The target is a nitroreductase from Luteipulveratus.

Target sequence: MWQKANPRNITMAQWLPYFFVVLETTGRRTGEARQVPVARGPIEGDVAWLISVHGSHANYAHNIADDPRVRLRVGRNWRAGSARLEPMDPKILAMFSPFAKFGMRMTEHDPQLVRIDLDPR

Starting binder sequence: MVKKIAKEFLDEFERILEAAKGGPIPDEELLDLIVEYIFKIYDEGRRNPEEWNEASNIIGIFFAFYQYIAEVPPEYESLQRLIKKARKLIQ

The predicted pose of the binder on its target:
């Protein structure tokens, strides 16, 4: 038996990069890297924004609270940075694509922003 | 045409969920179905540019299912509520 990279992360982010990126966090219980697809958000300079549709209830939100060091894959390129959850801000939300904003209508939780301060290139 | 594909997804998602009632939620099967239909909707919206905005919204709906199952421990009743909400938004 062999271990596999999460094939859904690779498939979605590789084939649909307009829609998805990969967020890597450190699992708070295991200390191991955990990679999940998230809706692509705006990147302005060294700041990337994502929406946690289910807010602080998402596993990756818990991981960020424990260890803010993350990596973000956009297309085929990884960038490291520090992440934190922030309350929803209409000015930032307006920069997201309609697809990402429309998905927020599905949650029973309070959506939150993820701010990633990317390390300098 | 994207609405027809979306309704097929919701029907199949619900069928799988109902078949699993009383047992564990079949997370991996549901996640695989979501990804399959995200690609189907994407392909349909690409082939039919007048449907692109609707296709994009539907992909957002489907990904909310994905995020719920993958990131929040899923509960049978919560998934049923997501199905109802998605049906309303897609109609």
């Amino acid at each position: 038996m062999w271990q596999k990279a999460n094939p859904r992360n690779i498939t979605m982010a590789q084939w649909l990069p307009y829609f998805f990126v990969v967020l890597e966090t450190t699992g708070r219980r295991t200390g191991e890297a955990r990679q999940v697809p998230v809706a692509r958000g705006p990147i302005e300079g060294d700041v990337a924004w994502l929406i946690s549709v289910h807010g602080s209830h998402a596993n990756y939100a818990h991981n960020i609270a424990d260890d803010p060091r993350v990596r973000l894959r956009v297309g085929r390129n990884w960038r490291a940075g520090s992440a934190r959850l922030e309350p929803m801000d209409p000015k930032i939300l307006a920069m997201f694509s309609p697809f990402a904003k429309f998905g927020m209508r599905m949650t029973e939780h309070d959506p939150q922003l993820v701010r990633i301060d990317l390390d300098p290139r | 045409m994207v609405k027809k594909i979306a309704k097929e997804f919701l029907d199949e998602f619900e069928r799988i969920l109902e078949a699993a009632k009383g047992g564990p939620i079949p997370d991996e099967e549901l996640l695989d179905l979501i990804v399959e239909y995200i690609f189907k909707i994407y392909d349909e919206g690409r082939r039919n540019p007048e449907e692109w905005n609707e296709a994009s919204n539907i992909i957002g709906i489907f990904f909310a299912f994905y995020q719920y199952i993958a990131e929040v421990p899923p509960e049978y009743e919560s998934l049923q509520r997501l199905i109802k909400k998605a049906r309303k938004l897609i109609q």

All structures and binding outcomes here come from prediction, and none from measurement.

Step 1 is F63A, a predicted gain. In helix 3 of the binder, F63 lies against target M12, F20, P37, V38 and A39, while alanine reaches only F20. Elsewhere, binder I59 picks up target F20, binder L89 meets target M106, and binder K85 forms a hydrogen bond to the backbone of target T107. The ring may have been too bulky to let the rest of the binder settle. The edit is kept, and this design becomes the incumbent, the one that new edits are made on and compared with.

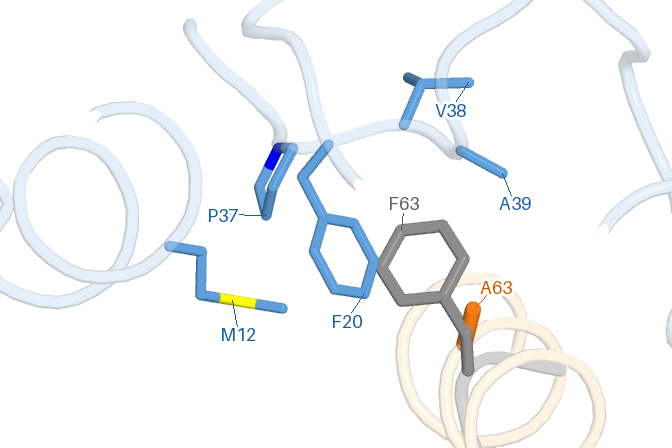
F63A, with the old binder side chain in gray, the new one in orange, and target M12, F20, P37, V38 and A39 in blue. These views use one predicted model apiece and draw its polar contacts as dashes; the text follows the consensus of the predictions, so the two can differ.

Step 2, P73G+K85R+Q91S, comes out ahead in the prediction. Binder positions 73 and 91 are in loops and make no lasting contact with the target before or after. In helix 4, R85 stays against target M106 but lacks the lysine's hydrogen bond to target T107. Binder E71 adds a backbone hydrogen bond to target N59, while binder Y68 loses its own to target H54. These exchanges do not clearly explain the gain, and no single edit can be credited. All three enter the incumbent.

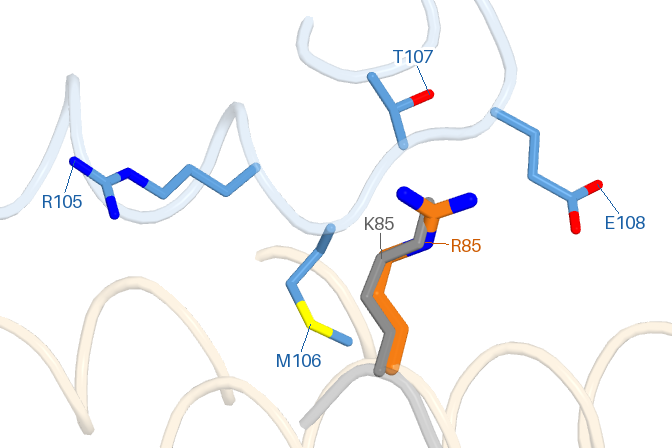
K85R beside target R105, M106, T107 and E108.

Step 3, D27E+F62L+L82S, leaves predicted binding about the same. Binder positions 27 in helix 2 and 62 in helix 3 have no consistent target partner with either side chain. In helix 4, replacing leucine with a small polar serine gives up most of the contact with target M106, which suggests that this contact is dispensable. The incumbent stays.

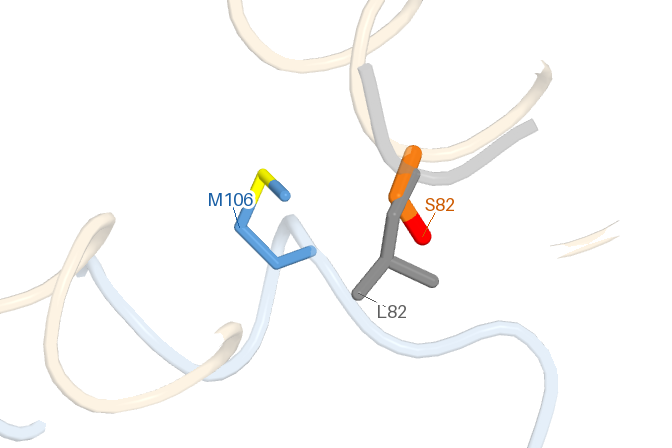
L82S shown with target M106.

Step 4, W52F+A63H+V72M, is level with the incumbent in the prediction. All three edits are in binder helix 3. F52 loses the tryptophan's contact with target F19 and only grazes Y18, and binder S56 also leaves target F19. H63 keeps target F20, adds V38 and A39, and hydrogen bonds to the A39 backbone. M72 retains target H54 and H57 and extends to H109. Gains and losses may cancel, or each may matter little. None of the edits is kept.

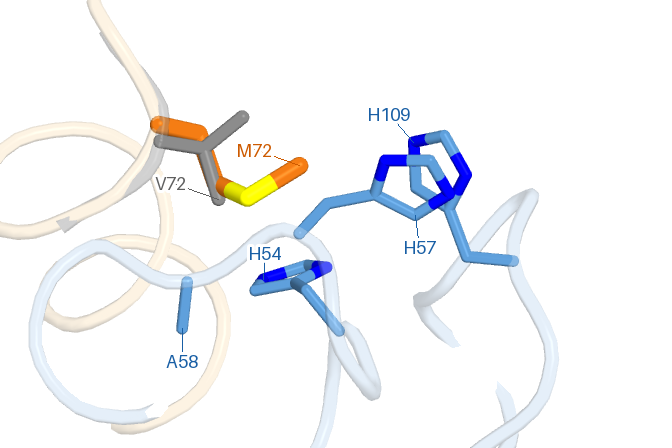
V72M among target H54, H57, A58 and H109.

Step 5, L31V+E71Q+A86R, gives a large predicted loss. The binder can no longer be placed reliably, so only the old contacts offer clues. L31 in helix 2 rests against target R8, and A86 in helix 4 against target M106. E71, late in helix 3, hydrogen bonds to the backbone of target N59 and Y60. A carboxylate is well suited to backbone NH groups, and neutral glutamine may hold them less well. A shorter side chain at 31 or a bulky, charged one at 86 could also be responsible. The edits are dropped.

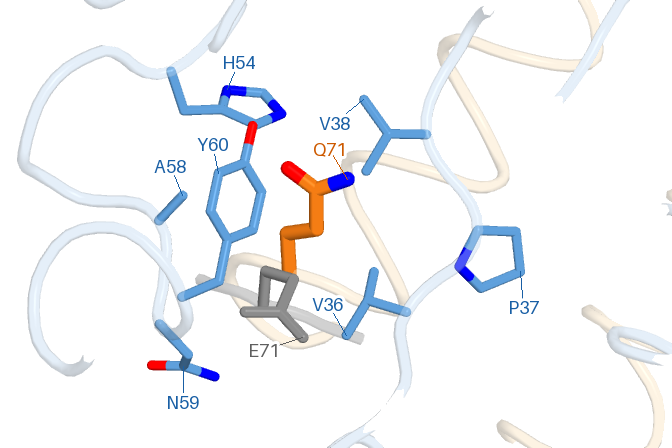
E71Q with target V36, H54, A58, N59 and Y60 among the surrounding residues.

Step 6, Y42N, is predicted to be tolerated, with no real change. The tyrosine in binder helix 2 lies across target L16 and F19, whereas asparagine reaches only L16. The ring seems to add little, perhaps because binder W52, S56 and I59 also cover target F19. The incumbent is unchanged.

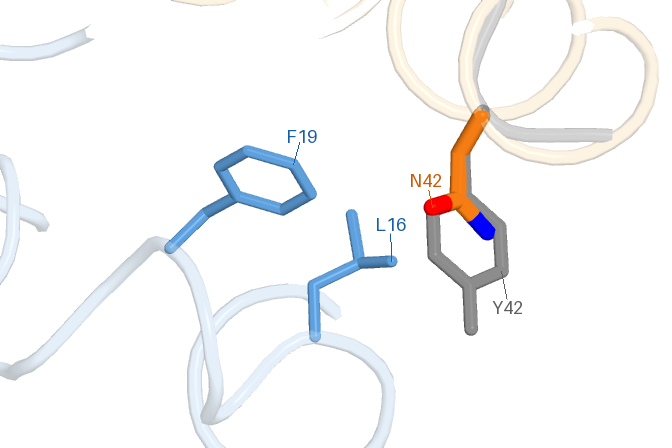
Y42N next to target L16 and F19.

Step 7, L31I+I59V+Y66F, yields a poorer predicted binder. I31 makes only glancing contact with target R8. In helix 3, F66 lacks the tyrosine hydroxyl and loses both its hydrogen bond and its packing with R8, lying instead against target M12 and P37. V59 preserves the contacts with target F19 and F20, while binder Q67 loses its hydrogen bond to target Y60. A looser hold on R8 is a plausible cause, though the edits are not separated. They are discarded.

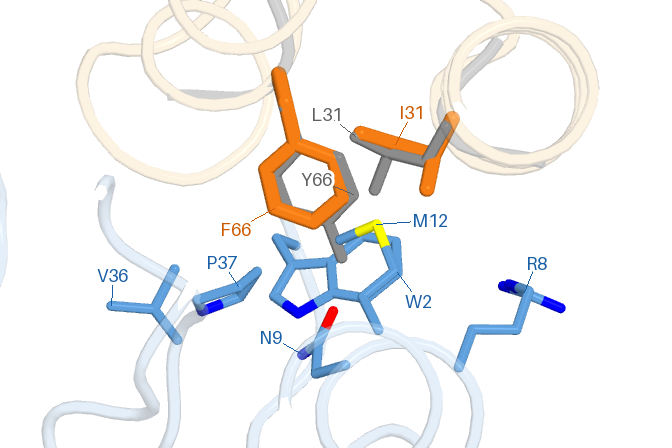
Y66F and L31I near target R8, N9, M12 and P37.

Step 8 is D27E alone, and it makes no appreciable difference to the prediction. Neither acid engages the target steadily from this helix 2 position, so lengthening the side chain at constant charge has little to act on. The incumbent keeps D27.

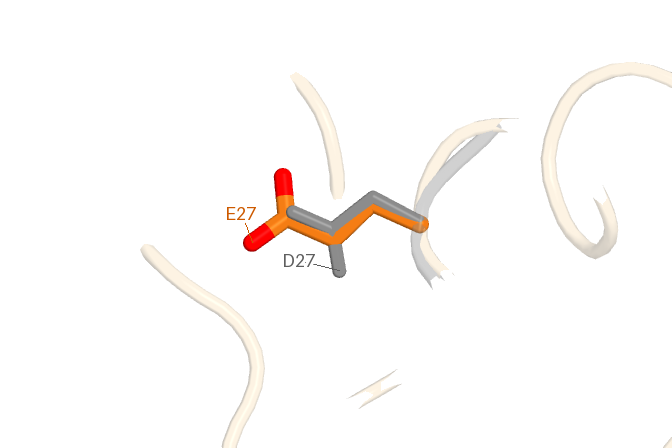
D27E on the binder, with no target residue near enough to draw.

Step 9, Y42N+F65M+L82S, is expected to enhance affinity. As before, N42 keeps target L16 and lets go of F19, and S82 hardly reaches target M106. In helix 3, M65 takes over the phenylalanine's contact with M106. Binder Y68 regains its backbone hydrogen bond to target H54, and binder R81 loses its packing against target E108, though their salt bridge is present. Y42N was neutral alone and L82S was part of a neutral set, which points toward F65M, whose flexible chain may fit better around M106. It is not tested alone, however, and the gain may need the combination. All three edits pass into the incumbent.

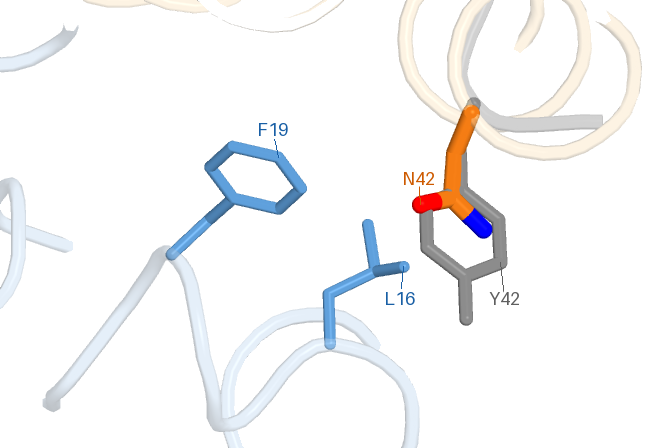
Y42N in binder helix 2, with target L16 and F19.

Step 10, S56A+E71N+R85Y, comes out far behind in the prediction. A56 in helix 3 still touches target F19. Y85 keeps target M106 and adds packing and a hydrogen bond with E108. N71 retains the bonds made by its own backbone, but its shorter, neutral side chain no longer bonds to the backbone of target N59 and Y60. Binder Q67 and Y68 also lose their hydrogen bonds to target Y60 and H54, respectively, while binder A64 meets target G103. Together with step 5, this suggests that the glutamate anchors this end of helix 3, although neither step isolates it. The incumbent stands.

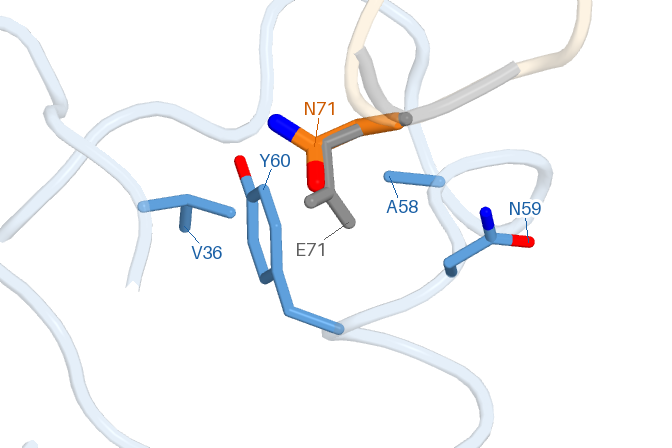
E71N facing target V36, A58, N59 and Y60.

Step 11, Q67L, is neutral in the prediction. The glutamine in binder helix 3 hydrogen bonds to target Y60 and the backbone of P37. Leucine can do neither and only brushes target V36, P37, H54 and Y60. Binder R85 gains a hydrogen bond to the backbone of target R105, which may compensate. The lost Q67 bond therefore seems unlikely to explain steps 7 and 10 by itself. The edit is not adopted.

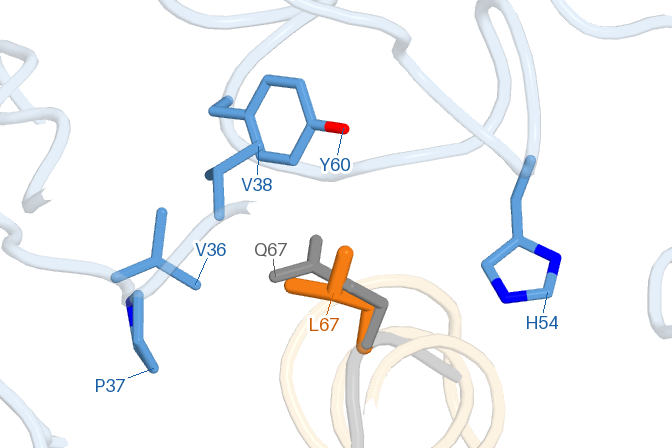
Q67L amid target V36, P37, V38, H54 and Y60.

Step 12, N57D, brings neither a predicted gain nor a loss. Both side chains sit against target F102 from binder helix 3. They are similar in size and shape, and the contact appears indifferent to the added negative charge. The incumbent retains N57.

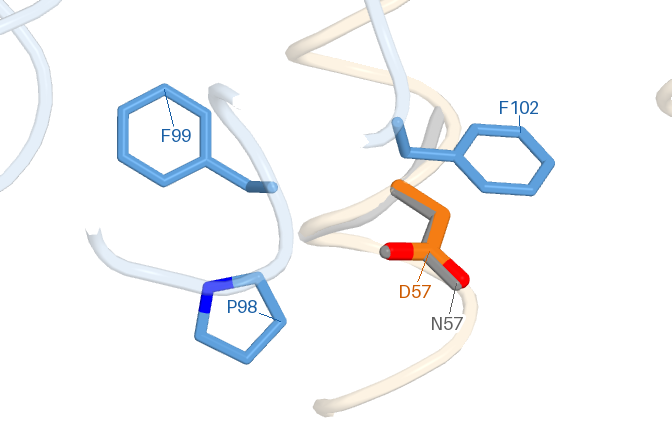
N57D alongside target P98, F99 and F102.

Step 13, L31K+A86L+L89F, is predicted to be damaging. K31 puts a positive charge close to target R8, where leucine offered a nonpolar surface. In helix 4, L86 makes less contact with target M106 than the smaller alanine did, and F89 keeps target F102, R105 and M106. Binder A64 reaches target G103 and binder R85 bonds to the M106 backbone, without rescuing the design. Repulsion at position 31 is a reasonable suspect, and a poor fit at 86 may contribute. The edits are set aside.

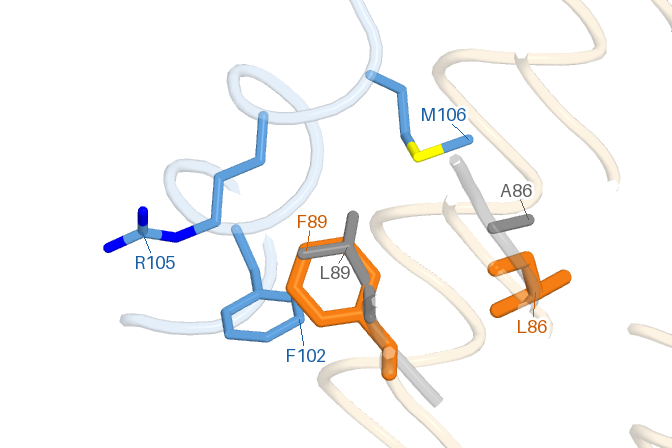
L89F and A86L with target F102, R105 and M106.

Step 14, L31W+W52L+I61M, is expected to reduce affinity. W31 spreads over target M1 and Q3 as well as R8, but binder Y66 loses its hydrogen bond to R8. L52 gives up the aromatic contacts with target Y18 and F19. M61 in helix 3 keeps target F102 and M106, and binder A64 again meets target G103. The loss could come from disturbing the residues around R8 or from uncovering the aromatic pair, although weakened contact at 52 came with no net cost in step 4. The incumbent is retained.

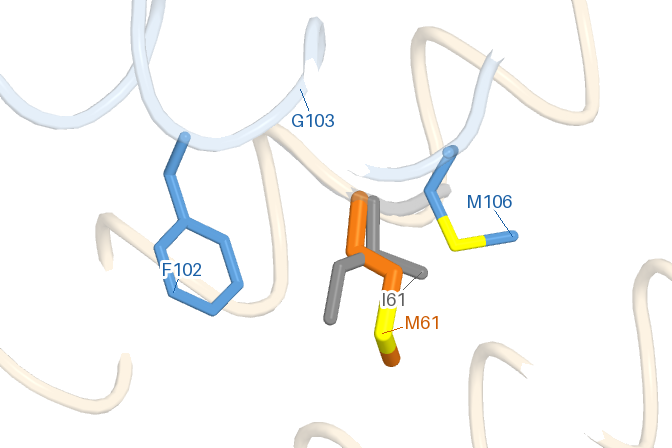
I61M beside target F102, G103 and M106.

Step 15, E28D, is predicted to be tolerated, without benefit. The shorter acid in binder helix 2 loses contact with target M1 but maintains the salt bridge to R8. Either length seems to serve, and the incumbent keeps E28.

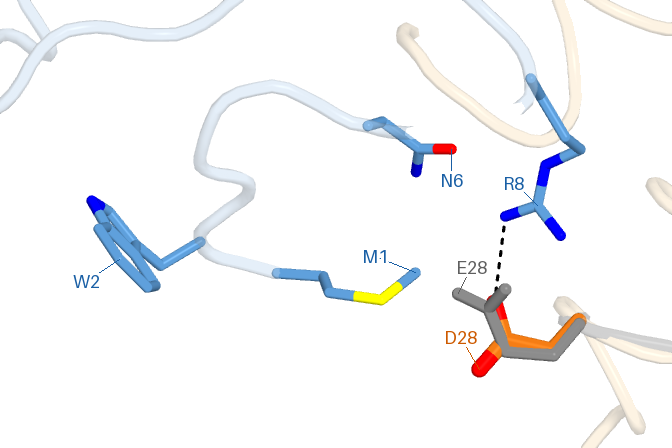
E28D near target M1, W2, N6 and R8.

Step 16, F39L, leaves predicted affinity essentially where it was. Leucine in helix 2 holds target T11 and L16 but falls short of W15. Meanwhile binder V35 gains target T11, and binder I38 gains target M12. This largely nonpolar patch appears able to repack around a smaller hydrophobic residue. The edit is not carried forward.

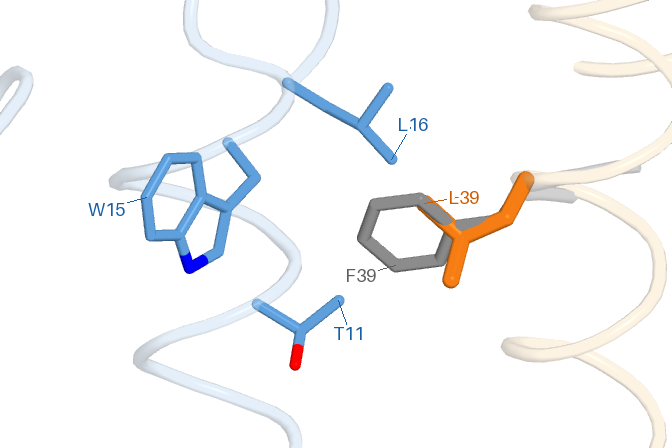
F39L with target T11, W15 and L16.

Step 17, V72G+R85Y+L89I, produces a much poorer predicted binder. The modelled complex is too uncertain for new contacts to be read. In the incumbent, V72 rests against target H54 and H57, R85 against target M106, and L89 against target F102, R105 and M106. Glycine removes the side chain at 72 and may loosen the helix next to binder E71, while β-branched isoleucine may fit poorly at 89. R85Y also appeared in the large loss of step 10, so it remains a suspect in both. All three edits are dropped.

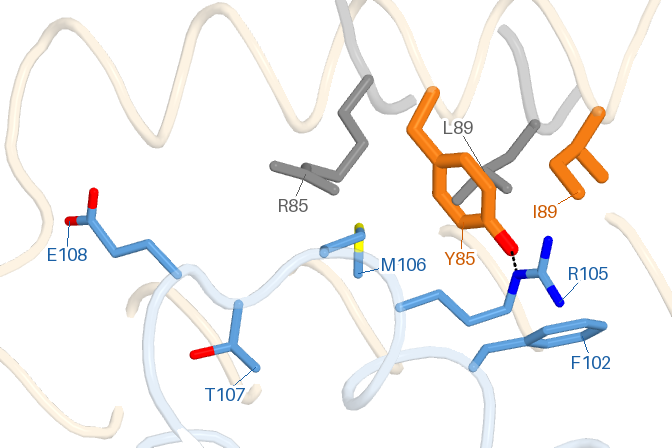
R85Y and L89I shown with target F102, R105, M106, T107 and E108.

Step 18, I38L, ties with the incumbent in the prediction. Both isomers contact target F20 from helix 2, and binder Y66 adds a contact with target M12. The branching of this hydrophobic side chain seems unimportant, and I38 stays.

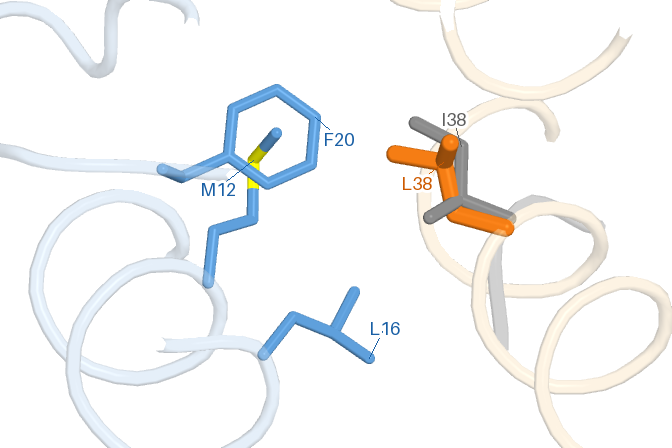
I38L next to target M12, L16 and F20.

Step 19, E28T, has little effect on predicted binding. Threonine loses the contact with target M1 and the salt bridge to R8, which it now only skims. That bridge appears dispensable, possibly because binder D32 also pairs with R8. The incumbent is unchanged.

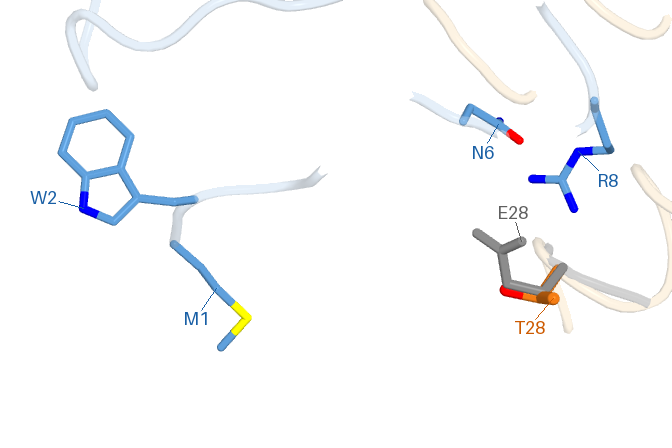
E28T beside target M1, W2, N6 and R8.

The best design overall is the incumbent from step 9, which carries Y42N+F63A+F65M+P73G+L82S+K85R+Q91S. It is a far better predicted binder than the starting design, and its interface is modelled with confidence.

Final binder sequence: MVKKIAKEFLDEFERILEAAKGGPIPDEELLDLIVEYIFKINDEGRRNPEEWNEASNIIGIFAAMYQYIAEVGPEYESLQRSIKRARKLIS

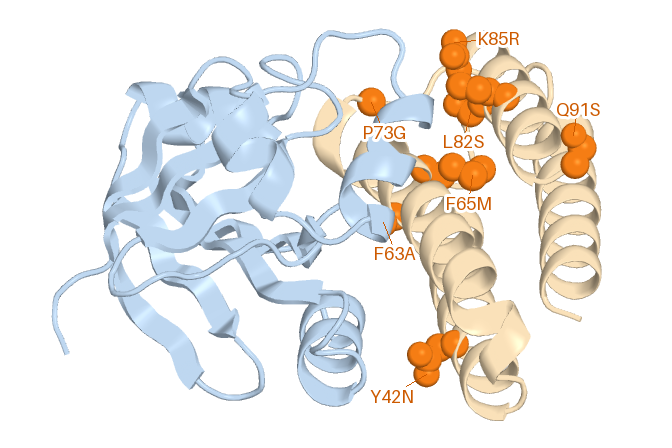
The whole final complex, with the target in pale blue, the binder in pale orange, and side chains that differ from the start as orange spheres.

The predictions favor a binder that surrounds target R8 with leucine at 31, an acid at 32 and a hydrogen-bonding tyrosine at 66. Every set of edits that replaces L31 falls behind, though none tests it alone, and a positive charge there looks especially unsuitable. Nonpolar side chains at binder 35, 38, 39, 52 and 59 cover the target's hydrophobic stretch from M12 to F20, with leucine accepted at 38 or 39. At binder 63, alanine in place of phenylalanine is the only gain traced to a single edit, although histidine is tolerated in combination.

At the end of helix 3, the predictions favor glutamate at 71 to bond to the backbone of target N59 and Y60, and valine or perhaps methionine at 72 against target H54 and H57. Around target F102 and M106, they favor the mostly nonpolar surface of binder I61, A64, M65, A86 and L89, with R85 alongside. Neutral amides at 71, glycine at 72, tyrosine at 85 and bulky residues at 86 are best avoided, with the caveat that each is seen only in combination. Binder positions 27, 28, 42, 57 and 67 accept the single substitutions tried with little predicted change, even where a salt bridge or hydrogen bond is lost.